A histidine on one of the target's helices sat at the centre of the binding site, hydrogen-bonded to the binder residues around it. The target was a Microbacteriaceae protein of the polyketide cyclase / dehydrase and lipid transport family, and the binder was a 126-residue nanobody. All structures and binding effects here came from computation, not measurement.

Target sequence: MPTDAPTDDRAALPPRPARHTVLRSFAGHLDAAPDAVFAAIRQRMSDLPGVWVDVAGREIVQQGTWWYRGEYRVMAEPLDEDAEPGAAAGTRVEHEIVNVAQRPHWAGPVIGRRLLAEAPYAFHSLLSEIAAELDPETETEDETDPVD

Starting nanobody: QVQLVESGGGLVQPGGSLRLSCAASGFTFSDYQMNWVRQPPGKGLEWVSGINANGRVKTYADSVEGRFTIIRDNDKKMVYLQMTSLKTEDTAVYYCAKDANPGSGFIPGRGGFDSEGQGTQVTVSS

This is the structural model for those sequences.
């Protein structure tokens, strides 16, 4: 029943189709361990169709049946070059939304216009939720809720 | 009333640096995500960067990643955009923007702002 070996690096990410256009590219930075951030993104996508995961490379591709391809790359970025191993390392997350519609190609951004308009918020909210989930010592003072 | 007042723009050569400031008032600043957006000449609004309420999550459009840094100071109710390695493509009017509430997002090109500033002009020209 239990497997000792994780899914190995044999999982192949589908390449972008020859005809493609990058519509949105984002980068985000958060103070959490890269493996934990990657796992959190993967978990949130686990029920979606068309998802491929490269654990060793910390990459995820979601490719729908028509126009949408979403890509995530998760990388360590040093906060302090003198930090001891396991010290506060940051994580950089790259996300791209790629139009992979083949016929007609121009229809992808038209059909996806609402998703594209909301994408910056969705990306920021994703990372903010993950950062809050992974911060074991966030005892912010109880920030006052907005007055209604 | 919510007010957002941008400043710090100017004329700069390619490769130069500028720091934009946004002074916020009329709302509980520390509860809200803040954003920078820009409008290049003759084009629509383009989202540039966002920062969550406590400042620990920062996001950027790929075109500015590595060159621009968003910073907030909740005690002073300020948000900043530190811009370096400026390119002619960065020429635009820059606006800061407040999300309507924690559960809603800024949507470029939509009238989702709670208030309008005049923006601050950045011109990158040799």
């Amino acid at each position: 029943m239990p497997t000792d070996a994780p899914t190995d690096d044999r999982a192949a990410l589908p390449p972008r189709p020859a005809r493609h256009t990058v519509l949105r590219s984002f980068a985000g930075h958060l103070d959490a361990a890269p493996d934990a951030v990657f796992a959190a993104i993967r978990q949130r996508m686990s029920d979606l169709p068309g998802v491929w995961v490269d654990v060793a490379g910390r990459e995820i591709v979601q490719q729908g049946t028509w126009w949408y391809r979403g890509e995530y790359r998760v990388m360590a970025e040093p906060l302090d070059e003198d930090a001891e191993p396991g010290a506060a390392a940051g994580t950089r997350v790259e996300h791209e939304i790629v139009n992979v519609a083949q016929r007609p190609h121009w229809a992808g951004p038209v059909i996806g216009r609402r998703l594209l308009a909301e994408a910056p918020y969705a990306f920021h909210s994703l990372l903010s939720e993950i950062a809050a989930e992974l911060d074991p010592e966030t005892e912010t003072e109880d920030e006052t809720d907005p007055v209604d | 009333q919510v007010q957002l007042v941008e400043s710090g723009g100017g004329l700069v050569q390619p490769g130069g640096s500028l720091r934009l400031s946004c002074a916020a008032s009329g709302f509980t600043f520390s509860d809200y995500q803040m954003n920078w957006v820009r409008q290049p000449p003759g084009k629509g609004l383009e989202w540039v960067s966002g920062i969550n309420a406590n400042g620990r999550v920062k996001t950027y459009a790929d075109s500015v990643e590595g060159r621009f840094t968003i910073i907030r100071d909740n005690d002073k109710k300020m948000v900043y955009l530190q811009m370096t390695s400026l390119k002619t493509e960065d020429t635009a009017v820059y606006y800061c923007a407040k999300d309507a509430n924690p559960g809603s997002g800024f949507i470029p090109g939509r009238g989702g702002f709670d208030s309008e500033g005049q923006g601050t002009q950045v011109t990158v020209s040799s």

Numbering ran sequentially along each chain, with no antibody scheme. The histidine, target H124, was held by binder Q33, N52 and T59. Alongside it, binder K58, Y60 and D62 paired backbone to backbone with a target strand at H29, A27 and S25, while binder W47 rested against target F26 and P120.

## Mutant 1: N52->E

Binder N52, changed here to glutamate, had leaned on target H124 and formed a backbone hydrogen bond with it. The result was a predicted loss of affinity against the starting design. The mutant could not be placed reliably on the target, so the cause was uncertain; a longer, charged side chain may have fitted poorly beside the histidine.

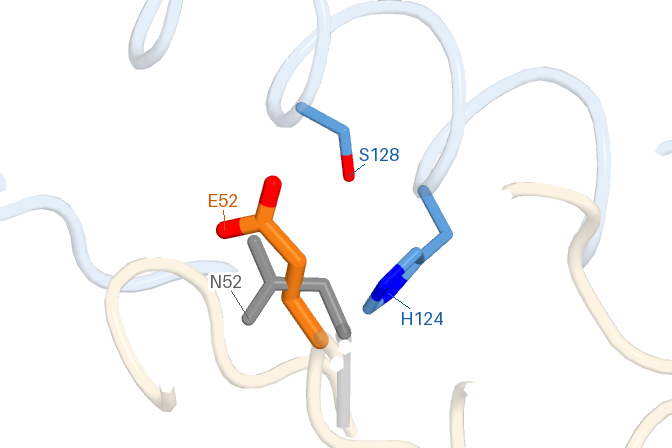
N52->E with target H124 and S128, showing the old side chain in gray, the new one in orange and target residues in blue. Only one of the repeated predictions is pictured each time, with dashes for its possible hydrogen bonds; the text counts only contacts that most of the models share.

## Mutant 2: G105->R

Arginine replaced binder G105, a CDR3 residue that had only grazed target Y121. Computed affinity came out ahead, and this mutant became the working design.

R105 merely brushed target E129, but binder Q33 gained a hydrogen bond to target S128, and binder R56 and F106 settled against target D31 and Y121, respectively. Attraction to the acidic E129, or a better-seated loop, may have explained the gain.

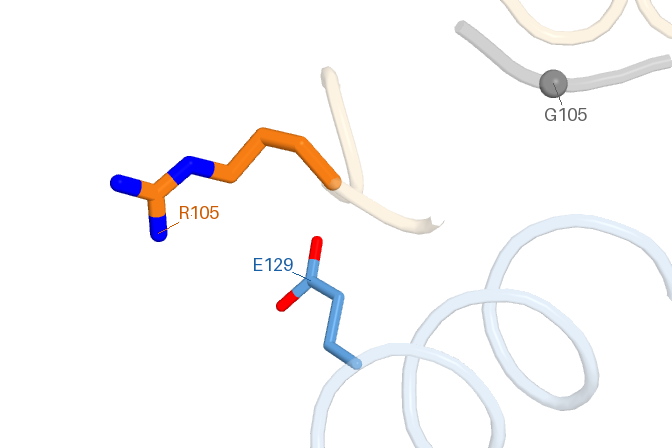
G105->R with target E129, the old binder overlaid on the new pose.

## Mutant 3: V57->Q

Binder V57, which lay against target L30 and L127, was changed to glutamine. Binding was predicted to be severely compromised. No dependable bound arrangement emerged, though a polar amide would plausibly have been a poor partner for leucines, whose side chains offer no hydrogen bonds.

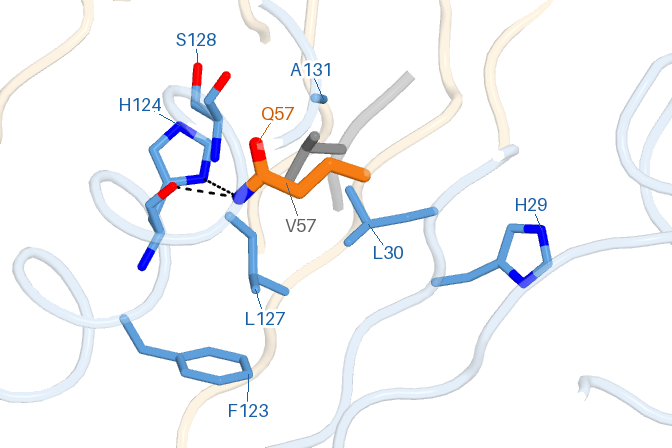
V57->Q among target residues including L30, H124 and L127.

## Mutant 4: V57->F

Phenylalanine took the place of the same valine beside target L30 and L127. In modelled binding, this made the nanobody far inferior to the working design. Its position on the target was unresolved. Hydrophobicity alone seemed insufficient, perhaps because the ring needed more room than the site allowed.

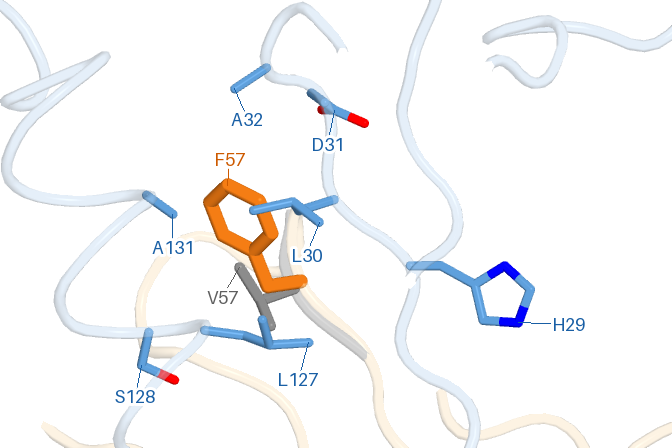
V57->F laid onto the earlier design's pose, with target residues including L30, L127 and A131.

## Mutant 5: R105->Y

Binder R105, in light contact with target E129, became tyrosine. Versus the working design, this was predicted to be the weaker binder.

Y105 skimmed target A122 and S125. Binder Q33 lost its hydrogen bond to target S128, and binder R56 its packing against target D31. Both had arrived with arginine, suggesting that it influenced how the wider interface sat.

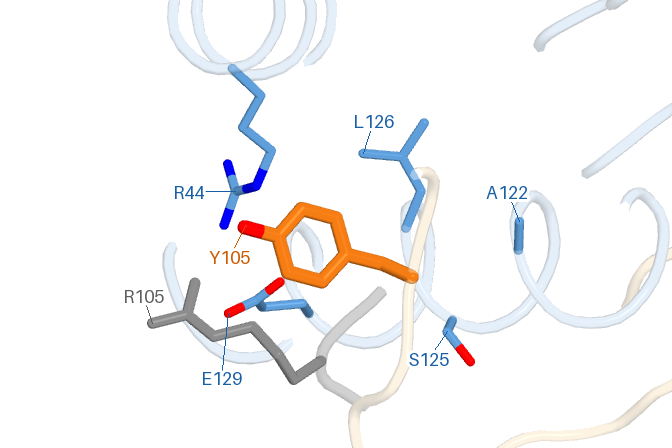
R105->Y with target residues including A122, S125 and E129, the old binder overlaid on the new pose.

## Mutant 6: S104->N

Binder S104 had rested on target S128 before its change to asparagine. The mutant showed a predicted gain in affinity, and N104 joined R105 in the working design.

N104 kept the S128 contact, reached target E129 and made a backbone hydrogen bond with target S125. Binder T59 and F113 picked up target G28 and Y121, respectively, although binder R56 no longer pressed against target D31. The larger polar side chain probably covered this polar stretch of helix better.

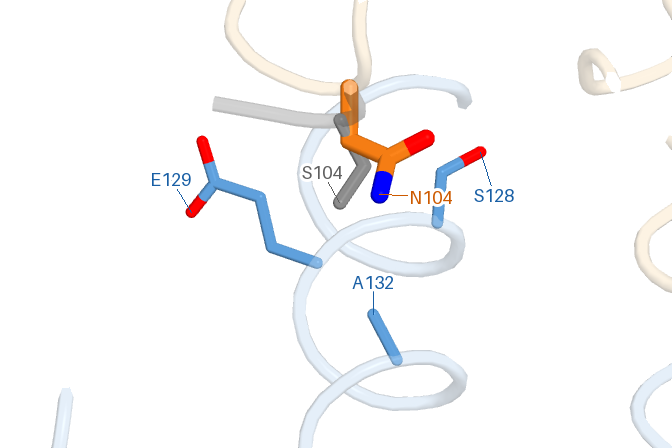
S104->N with target S128, E129 and A132.

## Mutant 7: G50->N

Asparagine replaced binder G50, which had scarcely reached target H124. Set against the working design, computed affinity came out far behind.

N50 lay against H124 and hydrogen-bonded to it, and binder V57 gained contact with target L30. However, binder Q33 lost its packing with H124 and its bond to target S128, and binder F113 left target Y121. The new side chain apparently bought its contacts by disturbing better ones.

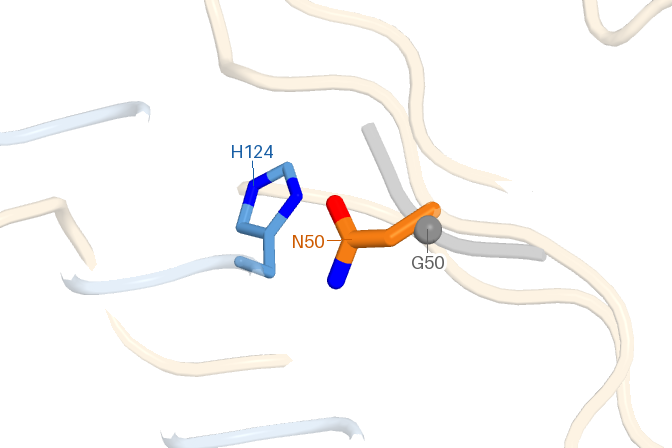
G50->N with target H124.

## Mutant 8: G112->D

Binder G112, at the fringe of target Y121, was changed to aspartate. Binding was expected to suffer greatly. D112 found no stable partner on the target, and binder T59 slipped from target G28. The loop may have needed glycine's flexibility, or the carboxylate may have shed water without compensation.

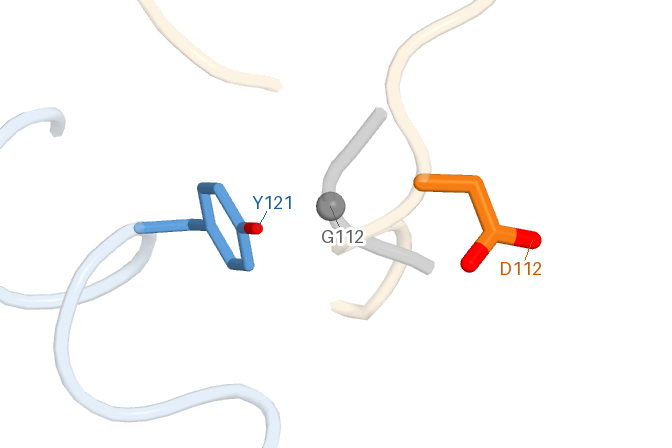
G112->D with target Y121.

## Mutant 9: R105->A

Alanine replaced binder R105, which by then grazed target S125 and E129. The change left predicted binding far inferior to that of the working design. A105 made no lasting target contact, and the bond from binder Q33 to target S128 disappeared again. Arginine seemed to matter more than its faint contacts implied.

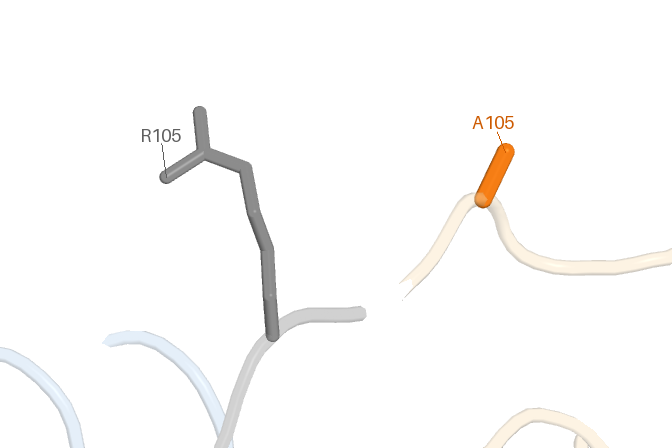
R105->A, the old binder overlaid on the new pose, with no target residue near enough to draw.

## Mutant 10: V57->I

Binder V57, then resting on target L127, was lengthened by one carbon to isoleucine. Versus the working design, this was modelled as a much weaker binder. There was no trustworthy complex to inspect, but so large an effect from a conservative change suggested very little spare room.

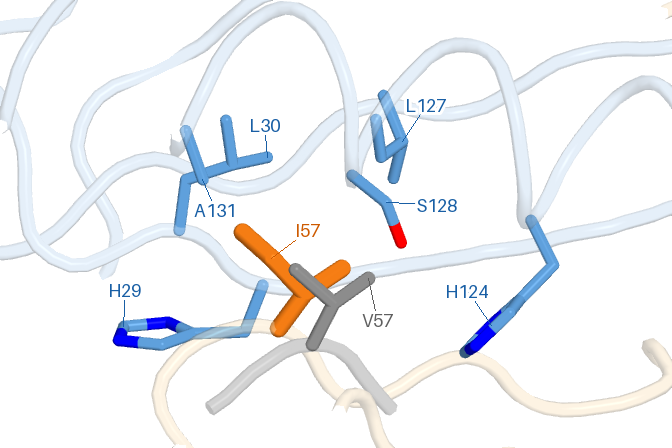
V57->I among target residues including L30, L127 and S128.

## Mutant 11: G50->R

Binder G50, in marginal contact with target H124, became arginine. A large predicted loss of affinity followed.

R50 stretched across target Y121 and H124, yet binder Q33 and F113 gave up the same interactions as with asparagine. The shared pattern suggested that glycine left space its neighbours needed around the histidine.

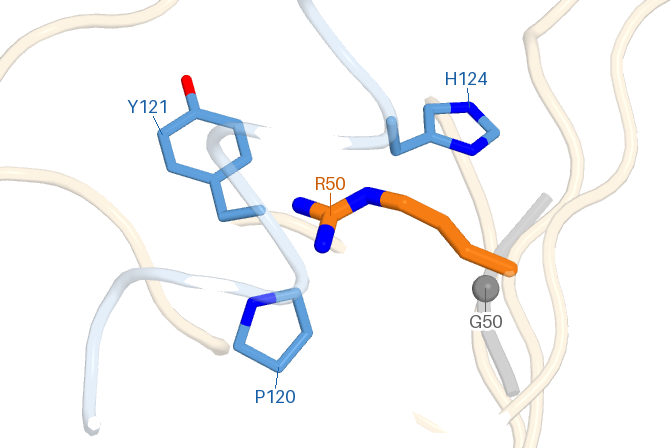
G50->R with target P120, Y121 and H124.

## Mutant 12: R105->F

Phenylalanine replaced binder R105 at the edge of target S125 and E129. Modelled affinity came out far behind the working design.

F105 held no persistent target contact, binder Q33 lost its bond to target S128, and binder F106 parted from target A122. Like tyrosine and alanine, phenylalanine lacked the positive charge that may have favored arginine near E129.

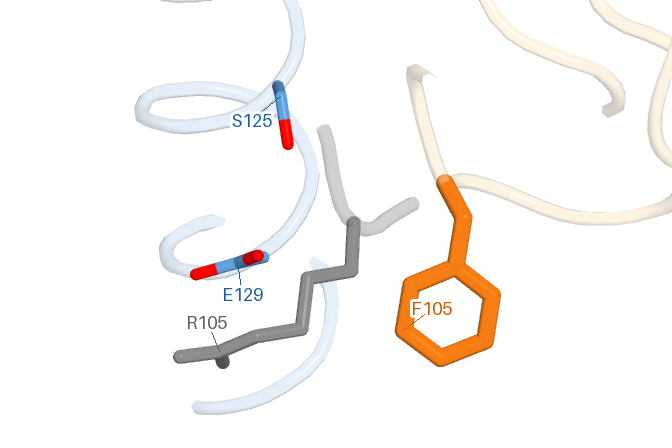
R105->F with target S125 and E129.

## Mutant 13: G109->A

Binder G109, whose backbone hydrogen-bonded to target E118, was changed to alanine. Binding was predicted to be badly compromised.

A109 lacked that bond and only brushed target Y121. Binder Q33 lost its bond to target S128, while binder F106 and F113 lost their respective packing with target A122 and Y121. The loop probably relied on a backbone conformation that glycine adopts more easily.

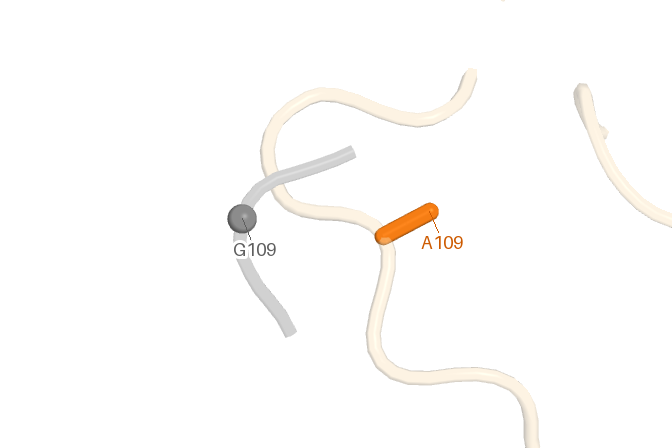
G109->A, the old binder overlaid on the new pose, with no target residue within drawing range.

## Mutant 14: F113->L

Leucine replaced binder F113, which sat against target Y121. In computed binding, the mutant was far superior to the working design, and L113 was carried forward with N104 and R105.

L113 met the same tyrosine, so the contacts did not explain the gain. A smaller, nonplanar side chain may simply have fitted with less strain.

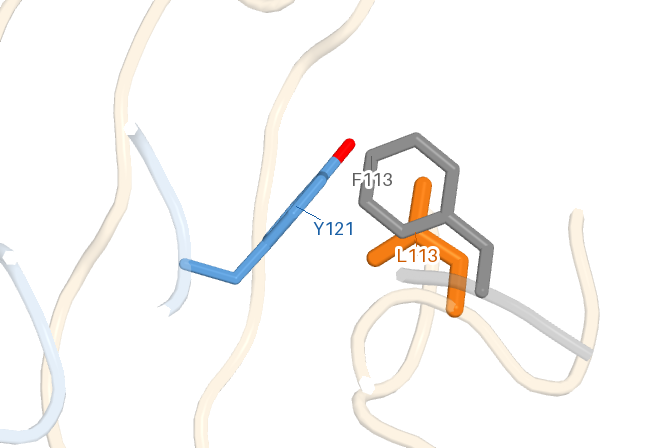
F113->L with target Y121.

## Mutant 15: V57->L

Binder V57, now against target L127 and S128, became leucine. Versus the working design, this was predicted to be much the weaker binder.

L57 kept those contacts and added target L30 and H124, and binder R56 leaned on target D31 again. Binder N52, however, lost its backbone hydrogen bond with H124. The extra bulk may have wedged the neighbouring backbone out of position.

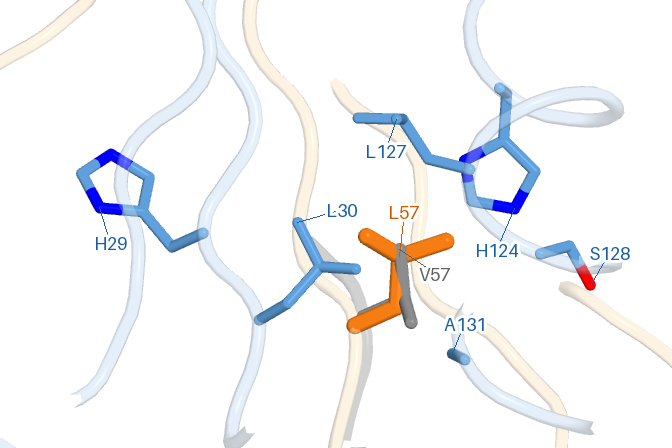
V57->L among target residues including L30, H124, L127 and S128.

## Mutant 16: V57->G

Glycine replaced binder V57 where it met target L127 and S128. Predicted affinity fell steeply, and no reliable binding geometry was found. Removing the side chain presumably left a gap over L127. Taken with the other changes here, this pointed to a narrow preference for valine's size and shape.

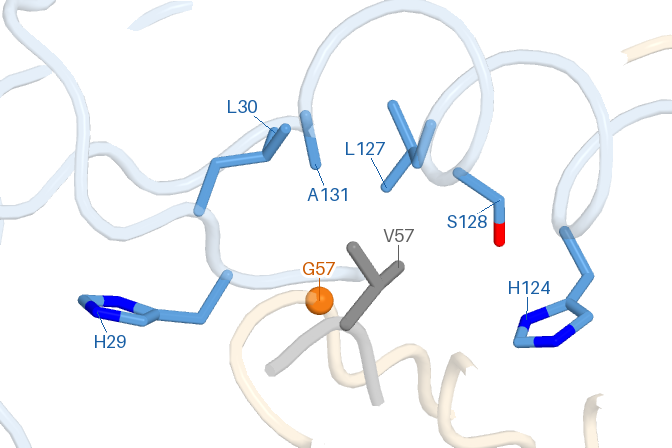
V57->G among target residues including L30, L127 and S128.

## Mutant 17: P108->V

Binder P108, which lightly touched target E118, was changed to valine. Set against the working design, computed affinity came out far behind.

V108 had no consistent target contact. Binder N104 lost its backbone bond with target S125, and binder V57 and F106 drew away from target S128 and Y121, respectively. Proline's rigid ring had probably shaped the loop for its neighbours.

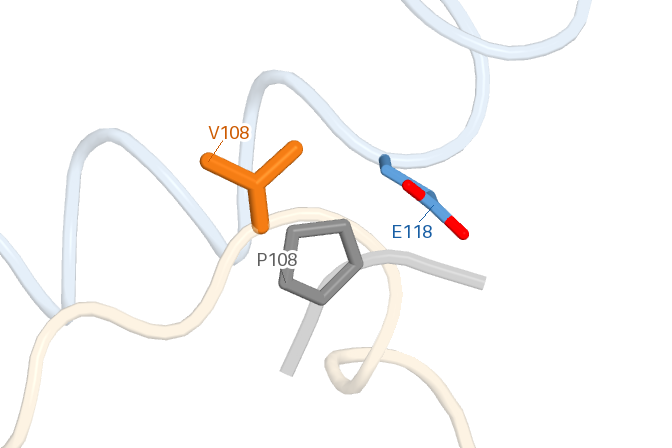
P108->V with target E118.

## The final design

The best design overall was mutant 14, carrying S104->N, G105->R and F113->L. It was predicted to bind far better than the start, and its interface was modelled with confidence.

Final sequence: QVQLVESGGGLVQPGGSLRLSCAASGFTFSDYQMNWVRQPPGKGLEWVSGINANGRVKTYADSVEGRFTIIRDNDKKMVYLQMTSLKTEDTAVYYCAKDANPGNRFIPGRGGLDSEGQGTQVTVSS

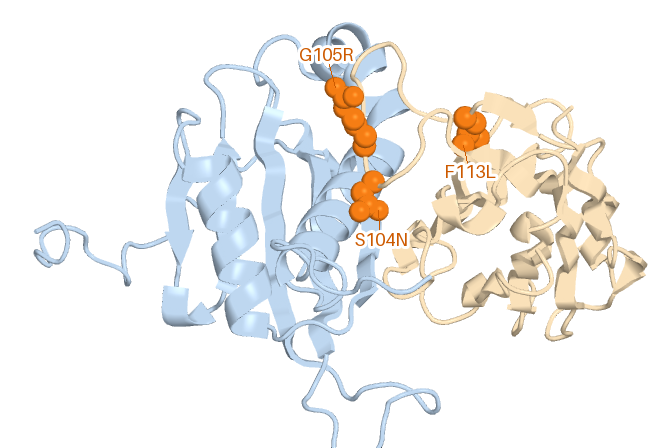
The whole final complex, with the target in pale blue, the binder in pale orange and the side chains that differ from the start as orange spheres.

## What this target wanted

The predictions favored compact polar residues around target H124, supplied by binder Q33, N52 and T59, with G50 leaving them room. Binder K58, Y60 and D62 held the target strand through their backbones, and the aromatic W47 covered target F26, P120 and Y121, though these strand and aromatic positions were never varied. Against target L127, the small, branched valine at binder position 57 beat every replacement tried.

In CDR3, the predictions favored a polar amide at 104 along target S125, S128 and E129, and arginine at 105 nearby. Target Y121 was met by hydrophobic side chains, with binder F106 beside it and leucine preferred to phenylalanine at 113. Binder P108, G109 and G112 were best kept, probably for loop shape, with G109 also bonding to target E118.

The changes to avoid, by these predictions, were added bulk at binder position 50, resizing at 57, acidic residues at 52 or 112, and uncharged replacements at 105. Extra contacts at a changed residue did not improve predicted binding when they came at the expense of those already surrounding target H124.